Engineer: The target is a flavin reductase like domain-containing protein from Chloroflexota, and the binder is a nanobody; residues are numbered sequentially along each chain.
Target sequence: MLNENDGLRQVMRNWASGVTIVTAAAESIHHGMTVSSFTSISLQPPQVLVSLEKTSRTHELAQRSGYFGITILAQDQEAISDRFAGRISTMNENRFEGLAIETLTSGAPFIIGGLAYLDCHIVHTYDSGTHTLFIGEVIAMRTAQTGQPLLYYDREYRTLG
Starting nanobody: QVQLQESGGGLVQPGGSLRLSCSASGSISSPRLMGWYRQALGKQRELVANININGNPYYIDSVKGRFTISRDNAKNMVYLQMNSLKPEDTAVYFCNARVIRRSRYSTIEEYWGQGTQVTVSS

This is the structural model for those sequences.
Amino acid sequence: MLNENDGLRQVMRNWASGVTIVTAAAESIHHGMTVSSFTSISLQPPQVLVSLEKTSRTHELAQRSGYFGITILAQDQEAISDRFAGRISTMNENRFEGLAIETLTSGAPFIIGGLAYLDCHIVHTYDSGTHTLFIGEVIAMRTAQTGQPLLYYDREYRTLG
Amino acid sequence: QVQLQESGGGLVQPGGSLRLSCSASGSISSPRLMGWYRQALGKQRELVANININGNPYYIDSVKGRFTISRDNAKNMVYLQMNSLKPEDTAVYFCNARVIRRSRYSTIEEYWGQGTQVTVSS
């Protein structure tokens, strides 16, 4: 019988996903975090879902502003993913240092170099233990460039073959 | 053009209660986000609470459990019930509304009221 935490961690190594950076800004402060728990919900209305840990700075800023942004990462952005996952300790105080960013409508920062941007206003939140599920209605979006996505599978970054 | 009008401010004793109201008038569909900010003398304006169109509220830590935000979408009203008031709650309270204008590119229009004074006696 699998240990609950270890068992789920092992099972989820079989789930392949794209990689996103979820961002938010409020009161002249911004932050972001790497998120693979992103999904599209519907086209009409245009809605997406992300799951954010309640203790994260991004969670707080999204709640304060009422908005969040999503950057879908390109295959050459592994370093960005590691940085926003907190794996580069010298940059955790300012994860955006040295990065070019842009905004669309909400003021959430989007990382230049990503494939696509989704700017979302929060329409629902649901308490889910250590996390809050955020359902966002997409209020602005852009396909920023053509290219192949960064993938995550079996605890490694992958690319399309 | 949208105008926001606050009411319900005043002078109260510590431990007392006030209820702030804000109405939005003009050519406006229901704002996607409404909220209350406050500005104490010599300080920057800070968020107190906001509430989205589906009634999900958010509160800053210093007011959780004492303040309750609510809204009436049909009347374009937002309310802030303030209980157990403390001297540090003394401030001008401003209503805020954010409206999404759908066009070729969606934009966010932000509106502010003129403010209502809340004073909690020391």

Analyst: Everything said here about structure or effect is computed: each outcome is an interface score from a structure prediction model, and no experiment has confirmed any of it.

Engineer: The first step is the I108T swap, in CDR3. Is it favourable or unfavourable for binding?

Analyst: Unfavourable, by a wide margin in the prediction. In the starting design, binder Ile108 packs against the target's Tyr67 and Ile139, both on strands, and against Thr105 and Ser106 in a loop. With Thr108 the model no longer settles on a trustworthy pose, so there are no new contacts to read. A likely reason is that threonine is smaller and more polar than isoleucine, and so fills a greasy contact less well. Ile108 stays.

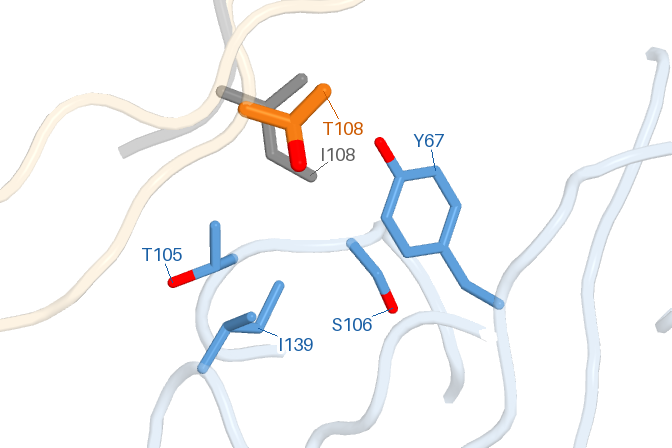
I108T, with the variant laid onto the earlier design's pose, near target residues Tyr67, Thr105, Ser106 and Ile139; the old side chain is gray, the new one orange and the target's residues blue. Dashes in these pictures mark polar contacts in a single prediction; some don't hold up in repeat predictions, and the text doesn't count them.

Engineer: Next door in CDR3 is the T107I swap. Is that a gain or a loss for binding, in your view?

Analyst: Seemingly a loss, and a large one as predicted. Binder Thr107 has only a marginal contact with the target's Thr105, so little is there to be lost directly. Even so, the model cannot place the Ile107 variant with confidence. The contacts don't explain so big a drop. The running best is still the starting design.

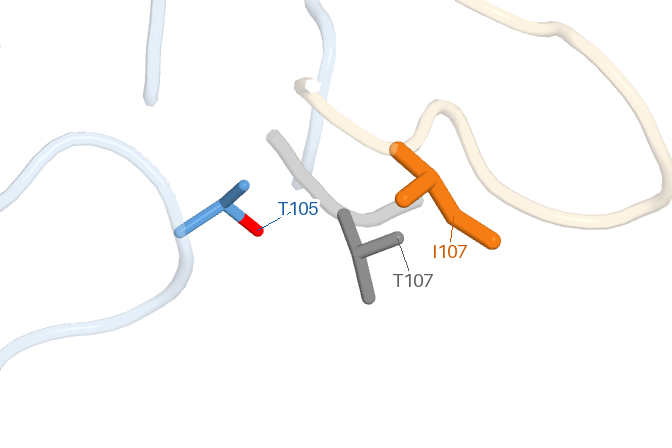
T107I, shown near target residue Thr105.

Engineer: Now CDR2. True or false: the N54V variant would outperform the running best in binding the target.

Analyst: False; it is predicted to underperform badly. Binder Asn54 uses its side chain to hydrogen-bond to the backbone of Val123, on a target strand, and it also packs against His124. The valine variant has no dependable modelled pose. Valine's side chain cannot hydrogen-bond at all, which probably accounts for part of the loss. Asn54 is kept.

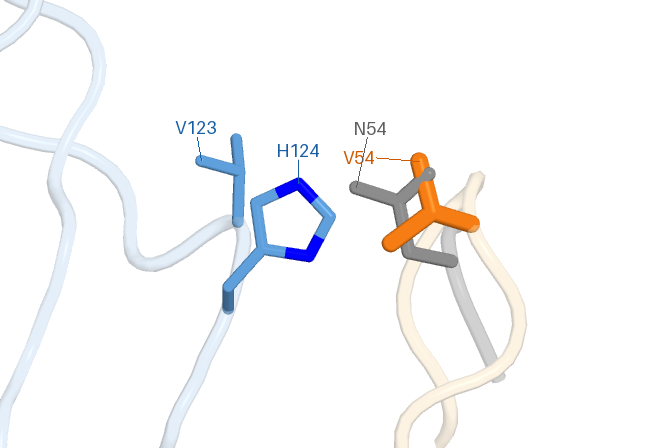
N54V, shown near target residues Val123 and His124.

Engineer: The same position again, with a large aromatic: the N54W swap. Favourable or unfavourable?

Analyst: Unfavourable, again by a large predicted margin. The contacts at stake are the same, the side-chain hydrogen bond to the backbone of the target's Val123 and the packing on His124. With Trp54 the model loses its confident placement of the binder. Tryptophan is far bulkier than asparagine, so it may simply not fit where the smaller polar side chain does. The starting design remains the running best.

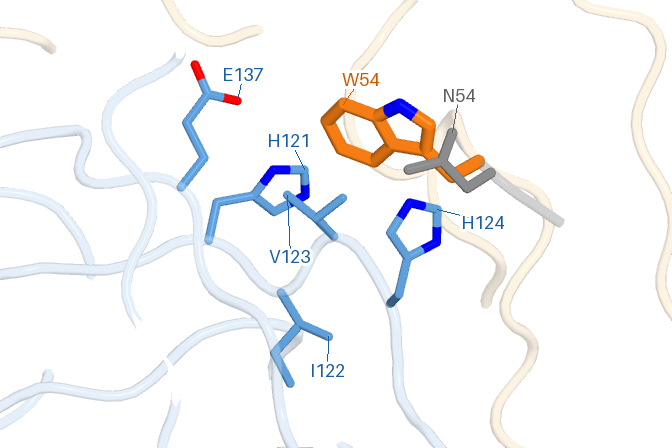
N54W, shown near target residues His121, Ile122, Val123, His124 and Glu137.

Engineer: Back to CDR3 for the I108A swap. A gain or a loss?

Analyst: Seemingly a loss, and a heavy one in the prediction. Ile108 touches the target's Tyr67, Thr105, Ser106 and Ile139, and no reliable pose comes back once it is alanine. Alanine is nonpolar like isoleucine but much smaller, so the inference is that being greasy is not enough here: the side chain also needs bulk. Ile108 stays.

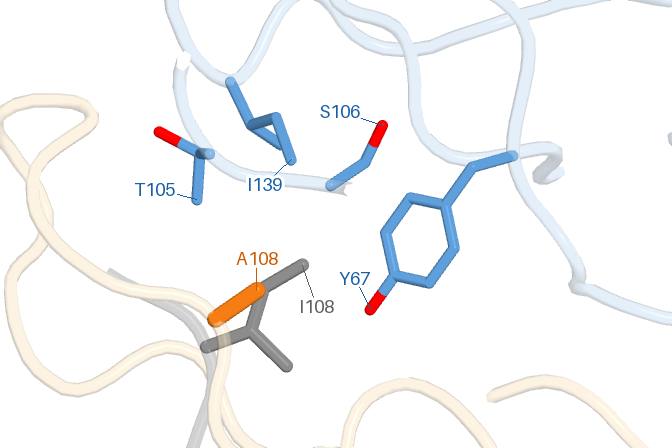
I108A, shown near target residues Tyr67, Thr105, Ser106 and Ile139.

Engineer: In CDR2, true or false: the N56D variant would outperform the running best.

Analyst: True; it is predicted to outperform it, by a clear margin. Asn56 hydrogen-bonds through its side chain to the backbone of the target's Thr125, on a strand. Asp56 keeps that bond and adds packing against His124 and Thr125. The two side chains are nearly the same size, so the added negative charge near a histidine may be what helps. Asp56 is carried forward, and the starting design with N56D is now the running best.

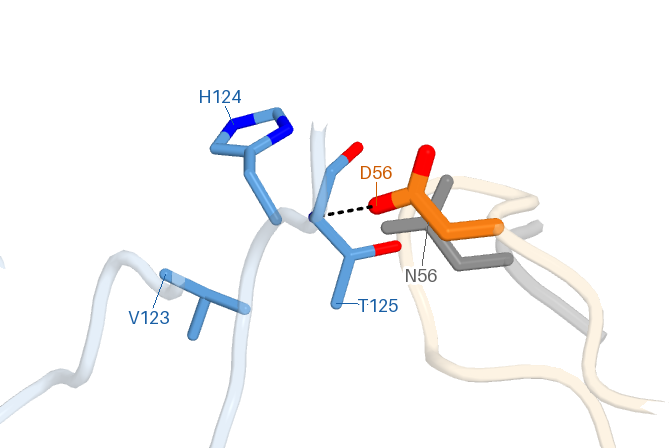
N56D, shown near target residues Val123, His124 and Thr125.

Engineer: From that new running best, the D56L swap. Favourable or unfavourable?

Analyst: Unfavourable, with a large predicted drop. Asp56 packs on the target's His124 and Thr125 and bonds to the backbone of Thr125. For Leu56 the model offers no pose worth trusting. Leucine's side chain can neither carry a charge nor make a hydrogen bond, which plausibly makes it a poor replacement. Asp56 stays.

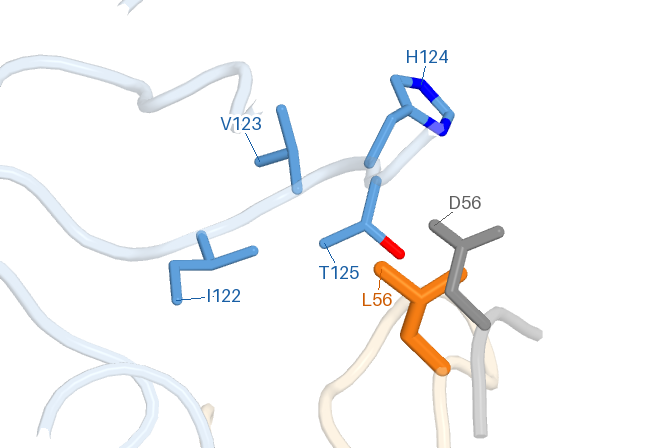
D56L, shown near target residues Ile122, Val123, His124 and Thr125.

Engineer: A small polar residue at the same place, then: the D56S swap. A gain or a loss?

Analyst: Seemingly a loss, though not among the severe ones predicted. Ser56 holds the hydrogen bond to the backbone of the target's Thr125 and makes a second one to that residue's side chain. What disappears is the packing on His124 and Thr125. Serine is shorter and uncharged, so the extra bond probably doesn't make up for the lost contact. The running best keeps Asp56.

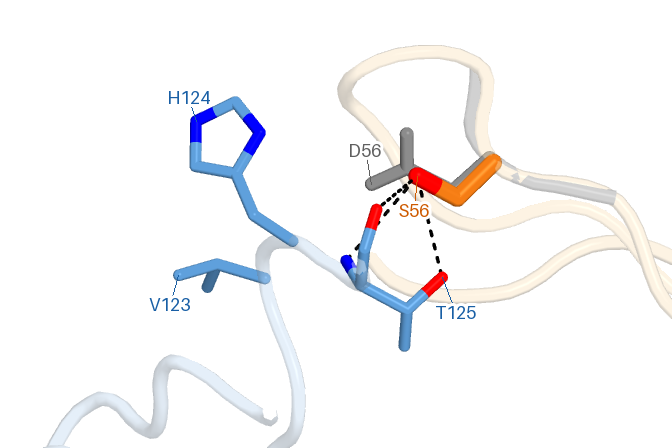
D56S, shown near target residues Val123, His124 and Thr125.

Engineer: Still in CDR2, true or false: the Y58T variant would outperform the running best.

Analyst: False; a marked underperformance is predicted. Binder Tyr58 packs against Gln63, on a helix of the target. With Thr58 the predicted complex loses its confident pose. Threonine has no aromatic ring and much less surface to lay against the helix, which is the likeliest reason. Tyr58 is retained.

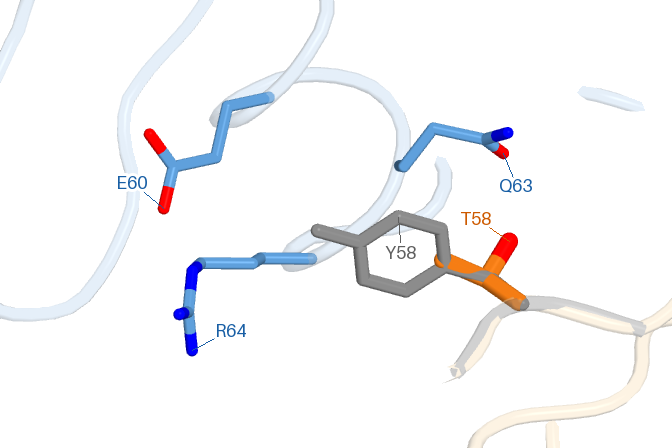
Y58T, with the variant laid onto the earlier design's pose, near target residues Glu60, Gln63 and Arg64.

Engineer: Return to position 56 for the D56A swap. Favourable or unfavourable?

Analyst: Unfavourable, and strongly so in the prediction. Asp56 has its packing on the target's His124 and Thr125 and its bond to the Thr125 backbone; the alanine variant cannot be placed with confidence. Alanine, like leucine, has no polar group in its side chain. Serine, which can still hydrogen-bond, is predicted to cost less, so polarity seems to matter here. No change to the running best.

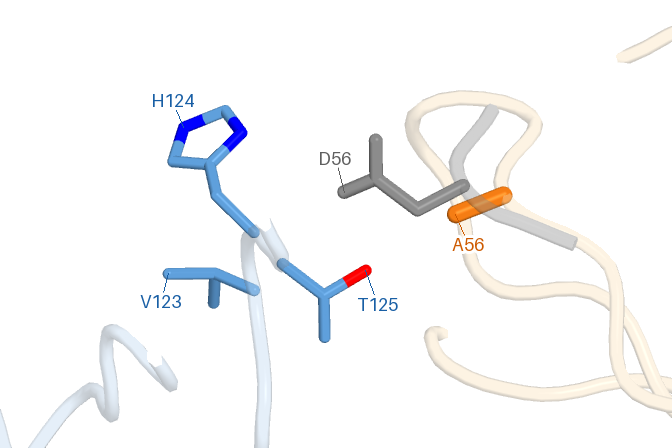
D56A, shown near target residues Val123, His124 and Thr125.

Engineer: And Y58H, which keeps an aromatic ring at position 58: a gain or a loss?

Analyst: Seemingly a loss, a large one by the model's reckoning. Tyr58 rests on the target's Gln63, and with His58 no believable pose emerges. Histidine is aromatic but smaller and more polar than tyrosine, so a ring alone doesn't appear to be enough. Tyr58 stays.

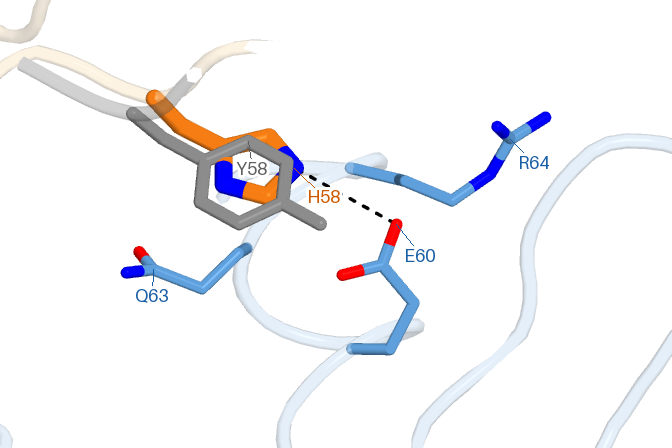
Y58H, shown near target residues Glu60, Gln63 and Arg64.

Engineer: D56E keeps the negative charge and lengthens the side chain. True or false: it would outperform the running best.

Analyst: False; it is predicted to underperform, by a plain rather than a drastic margin. Glu56 still bonds to the backbone of the target's Thr125 and still packs on His124, and it gains a hydrogen bond to His124. It no longer packs on Thr125. On a count of bonds it ought to do well, so the contacts explain little; the longer side chain may fit less neatly. Asp56 remains.

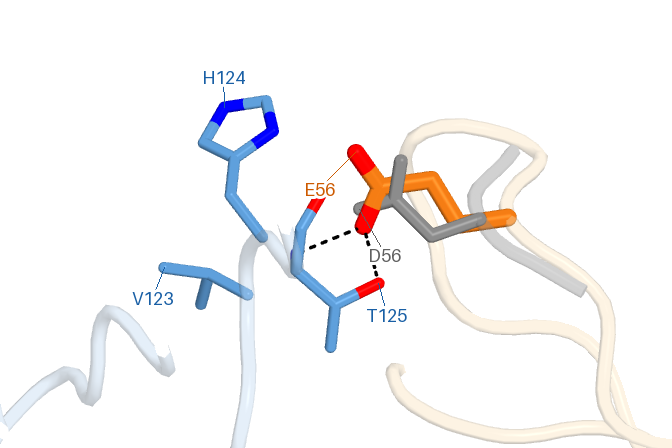
D56E, shown near target residues Val123, His124 and Thr125.

Engineer: I108T comes up again, this time with Asp56 in place. Favourable or unfavourable?

Analyst: Unfavourable, but with a smaller predicted penalty than in the starting design, and this time with a readable pose. Ile108 packs on the target's Tyr67, Thr105 and Ser106. Thr108 keeps the first two, drops Ser106 and gains a side-chain hydrogen bond to the backbone of Thr105. Elsewhere, binder Arg98 loses its bond to the backbone of Ser65. The new bond seems not to repay the lost greasy bulk. Ile108 stays.

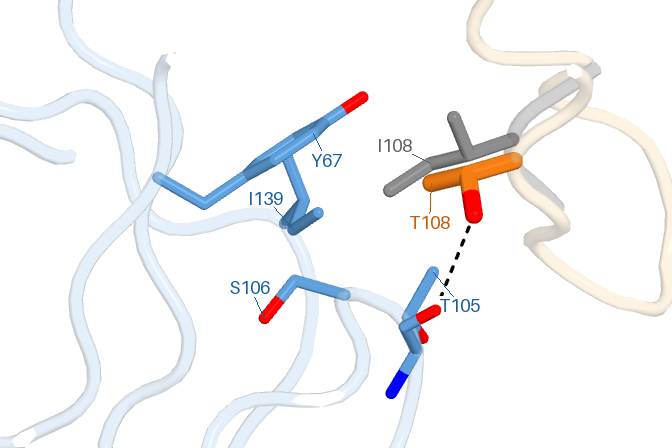
I108T in the Asp56 design, shown near target residues Tyr67, Thr105, Ser106 and Ile139.

Engineer: The N54P swap in CDR2: a gain or a loss?

Analyst: Seemingly a loss, again a big one in the prediction. Asn54 bonds to the backbone of the target's Val123 and packs on both Val123 and His124. The proline variant gives no confident pose. Proline's side chain cannot make that hydrogen bond, a shortcoming it shares with valine, and its rigid ring may also disturb the loop. Asn54 is kept.

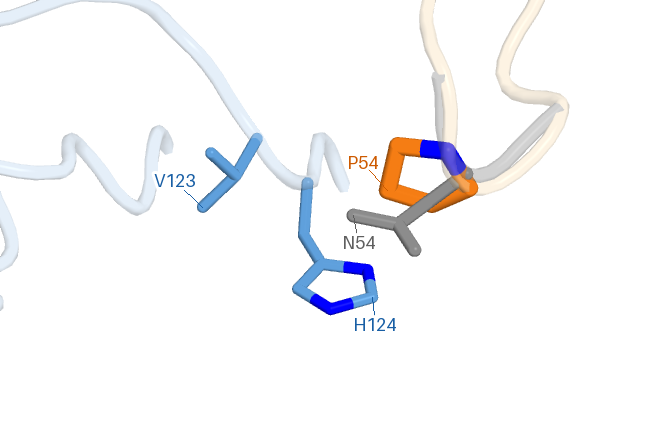
N54P, with the variant laid onto the earlier design's pose, near target residues Val123 and His124.

Engineer: True or false: the Y58G variant would outperform the running best.

Analyst: False; it is expected to fall far short. Glycine has no side chain to replace the one Tyr58 lays against the target's Gln63, and the model can't position this variant reliably. As with threonine and histidine, the probable cause is the loss of a large aromatic surface. The running best is still the starting design with N56D.

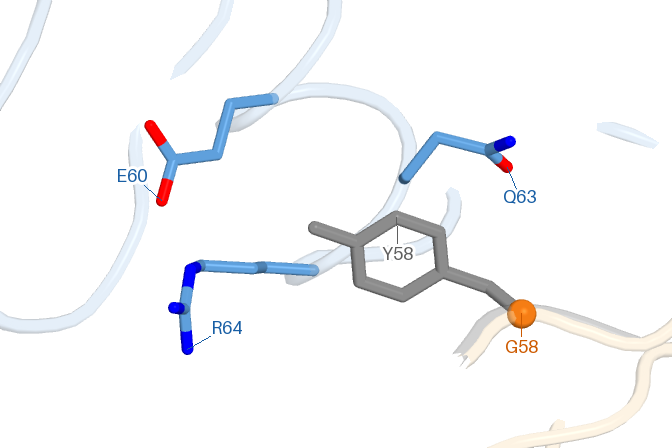
Y58G, with the variant laid onto the earlier design's pose, near target residues Glu60, Gln63 and Arg64.

Engineer: Over to CDR1 for the R32D swap, which reverses the charge. Favourable or unfavourable?

Analyst: Favourable, by a clear predicted margin. In the running best, Arg32 packs on the target's His121, on a strand, and Asp32 does the same. The only gain listed is elsewhere: binder Asn52 now hydrogen-bonds to the backbone of Val123. An acid may suit a histidine neighbour better than a base does, but that is a tentative reading, as the contacts at position 32 itself hardly change. Asp32 is carried forward, so the running best now has N56D and R32D.

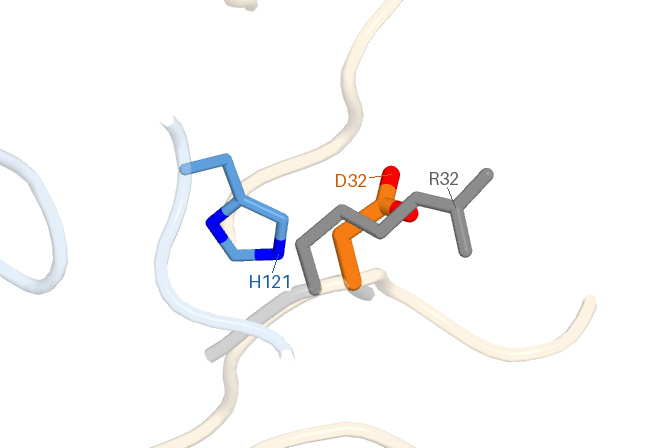
R32D, shown near target residue His121.

Engineer: In CDR3, the R98H swap. A gain or a loss?

Analyst: Seemingly a gain, and a large one as predicted. Arg98 bonds through its side chain to the backbone of the target's Ser65 and packs on Tyr67. His98 gives up the Ser65 bond but still packs on Tyr67 and hydrogen-bonds to it. An aromatic, polar side chain plausibly suits a tyrosine, since it can both stack and bond. His98 joins Asp56 and Asp32 in the running best.

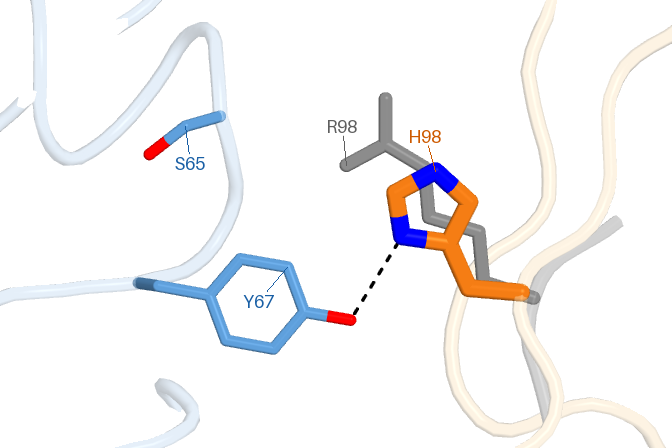
R98H, shown near target residues Ser65 and Tyr67.

Engineer: True or false: the S106Q variant, also in CDR3, would outperform the running best.

Analyst: False; it is predicted to underperform, by a plain margin. Ser106 makes two hydrogen bonds, one from its own backbone to the target's Thr105 and one from its side chain to the backbone of Ile139, and it packs on Ile139. Gln106 retains only the packing. Glutamine is polar too, so its greater size is the likelier problem. Ser106 stays.

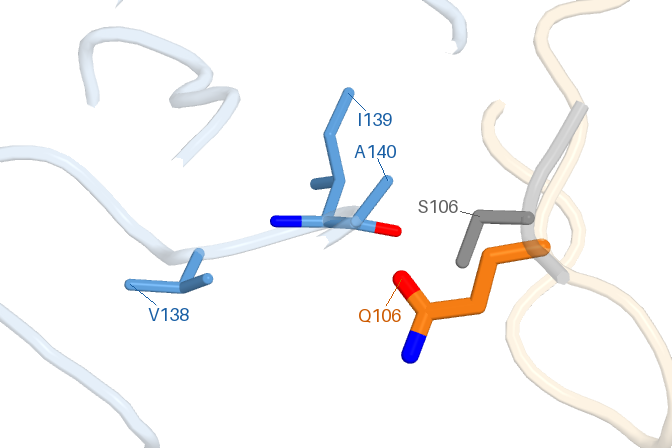
S106Q, shown near target residues Val138, Ile139 and Ala140.

Engineer: Which design stands as the overall best?

Analyst: The one carrying N56D, R32D and R98H, predicted to be far better than the start, with a confident modelled interface.
Final nanobody: QVQLQESGGGLVQPGGSLRLSCSASGSISSPDLMGWYRQALGKQRELVANININGDPYYIDSVKGRFTISRDNAKNMVYLQMNSLKPEDTAVYFCNAHVIRRSRYSTIEEYWGQGTQVTVSS

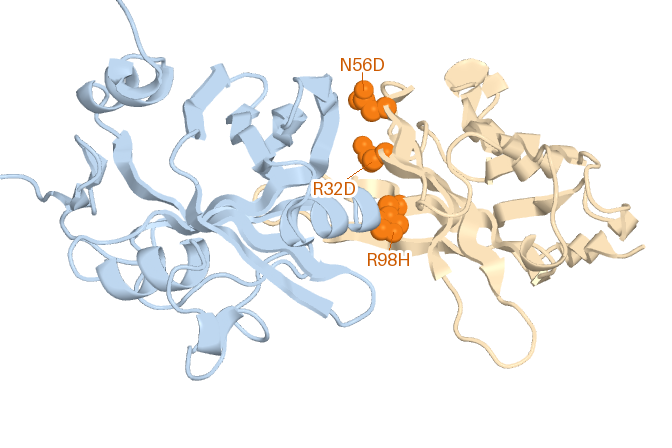
The whole final complex, with the target pale blue, the binder pale orange and the side chains that differ from the start shown as orange spheres.

Engineer: So what does this target want from a binder?

Analyst: The predictions favor a large greasy side chain at 108, set against the target's Tyr67, Thr105, Ser106 and Ile139. Isoleucine does this; alanine and threonine fall short. At 58 they favor tyrosine against Gln63 and Arg64, since threonine, histidine and glycine all fail badly.

Along the strand running through Val123 and His124, they favor compact polar side chains. Asn54 should stay, as valine, tryptophan and proline all cost heavily. At 56 aspartate does best: asparagine, serine and glutamate are predicted weaker, and the nonpolar leucine and alanine much weaker. Both charge and length seem to count there.

At 98, histidine against Tyr67 is the largest single predicted gain, and at 32 aspartate beats arginine beside His121, for reasons that remain unclear. Each was the only replacement tried at its position. Ser106 is best left small, judging by glutamine alone, and Thr107 best left as it is, judging by isoleucine alone.

Leu47, Asn50, Asn52, Ile100 and Arg102 also touch the target in the final model, Arg102 through a salt bridge with Glu137. None of them was varied, so their importance is inferred only from their contacts.

What to avoid, then, is shrinking the greasy and aromatic anchors, putting nonpolar side chains at 54 or 56, and trusting a count of hydrogen bonds: D56S, D56E and I108T each gain one and are still predicted to bind less well.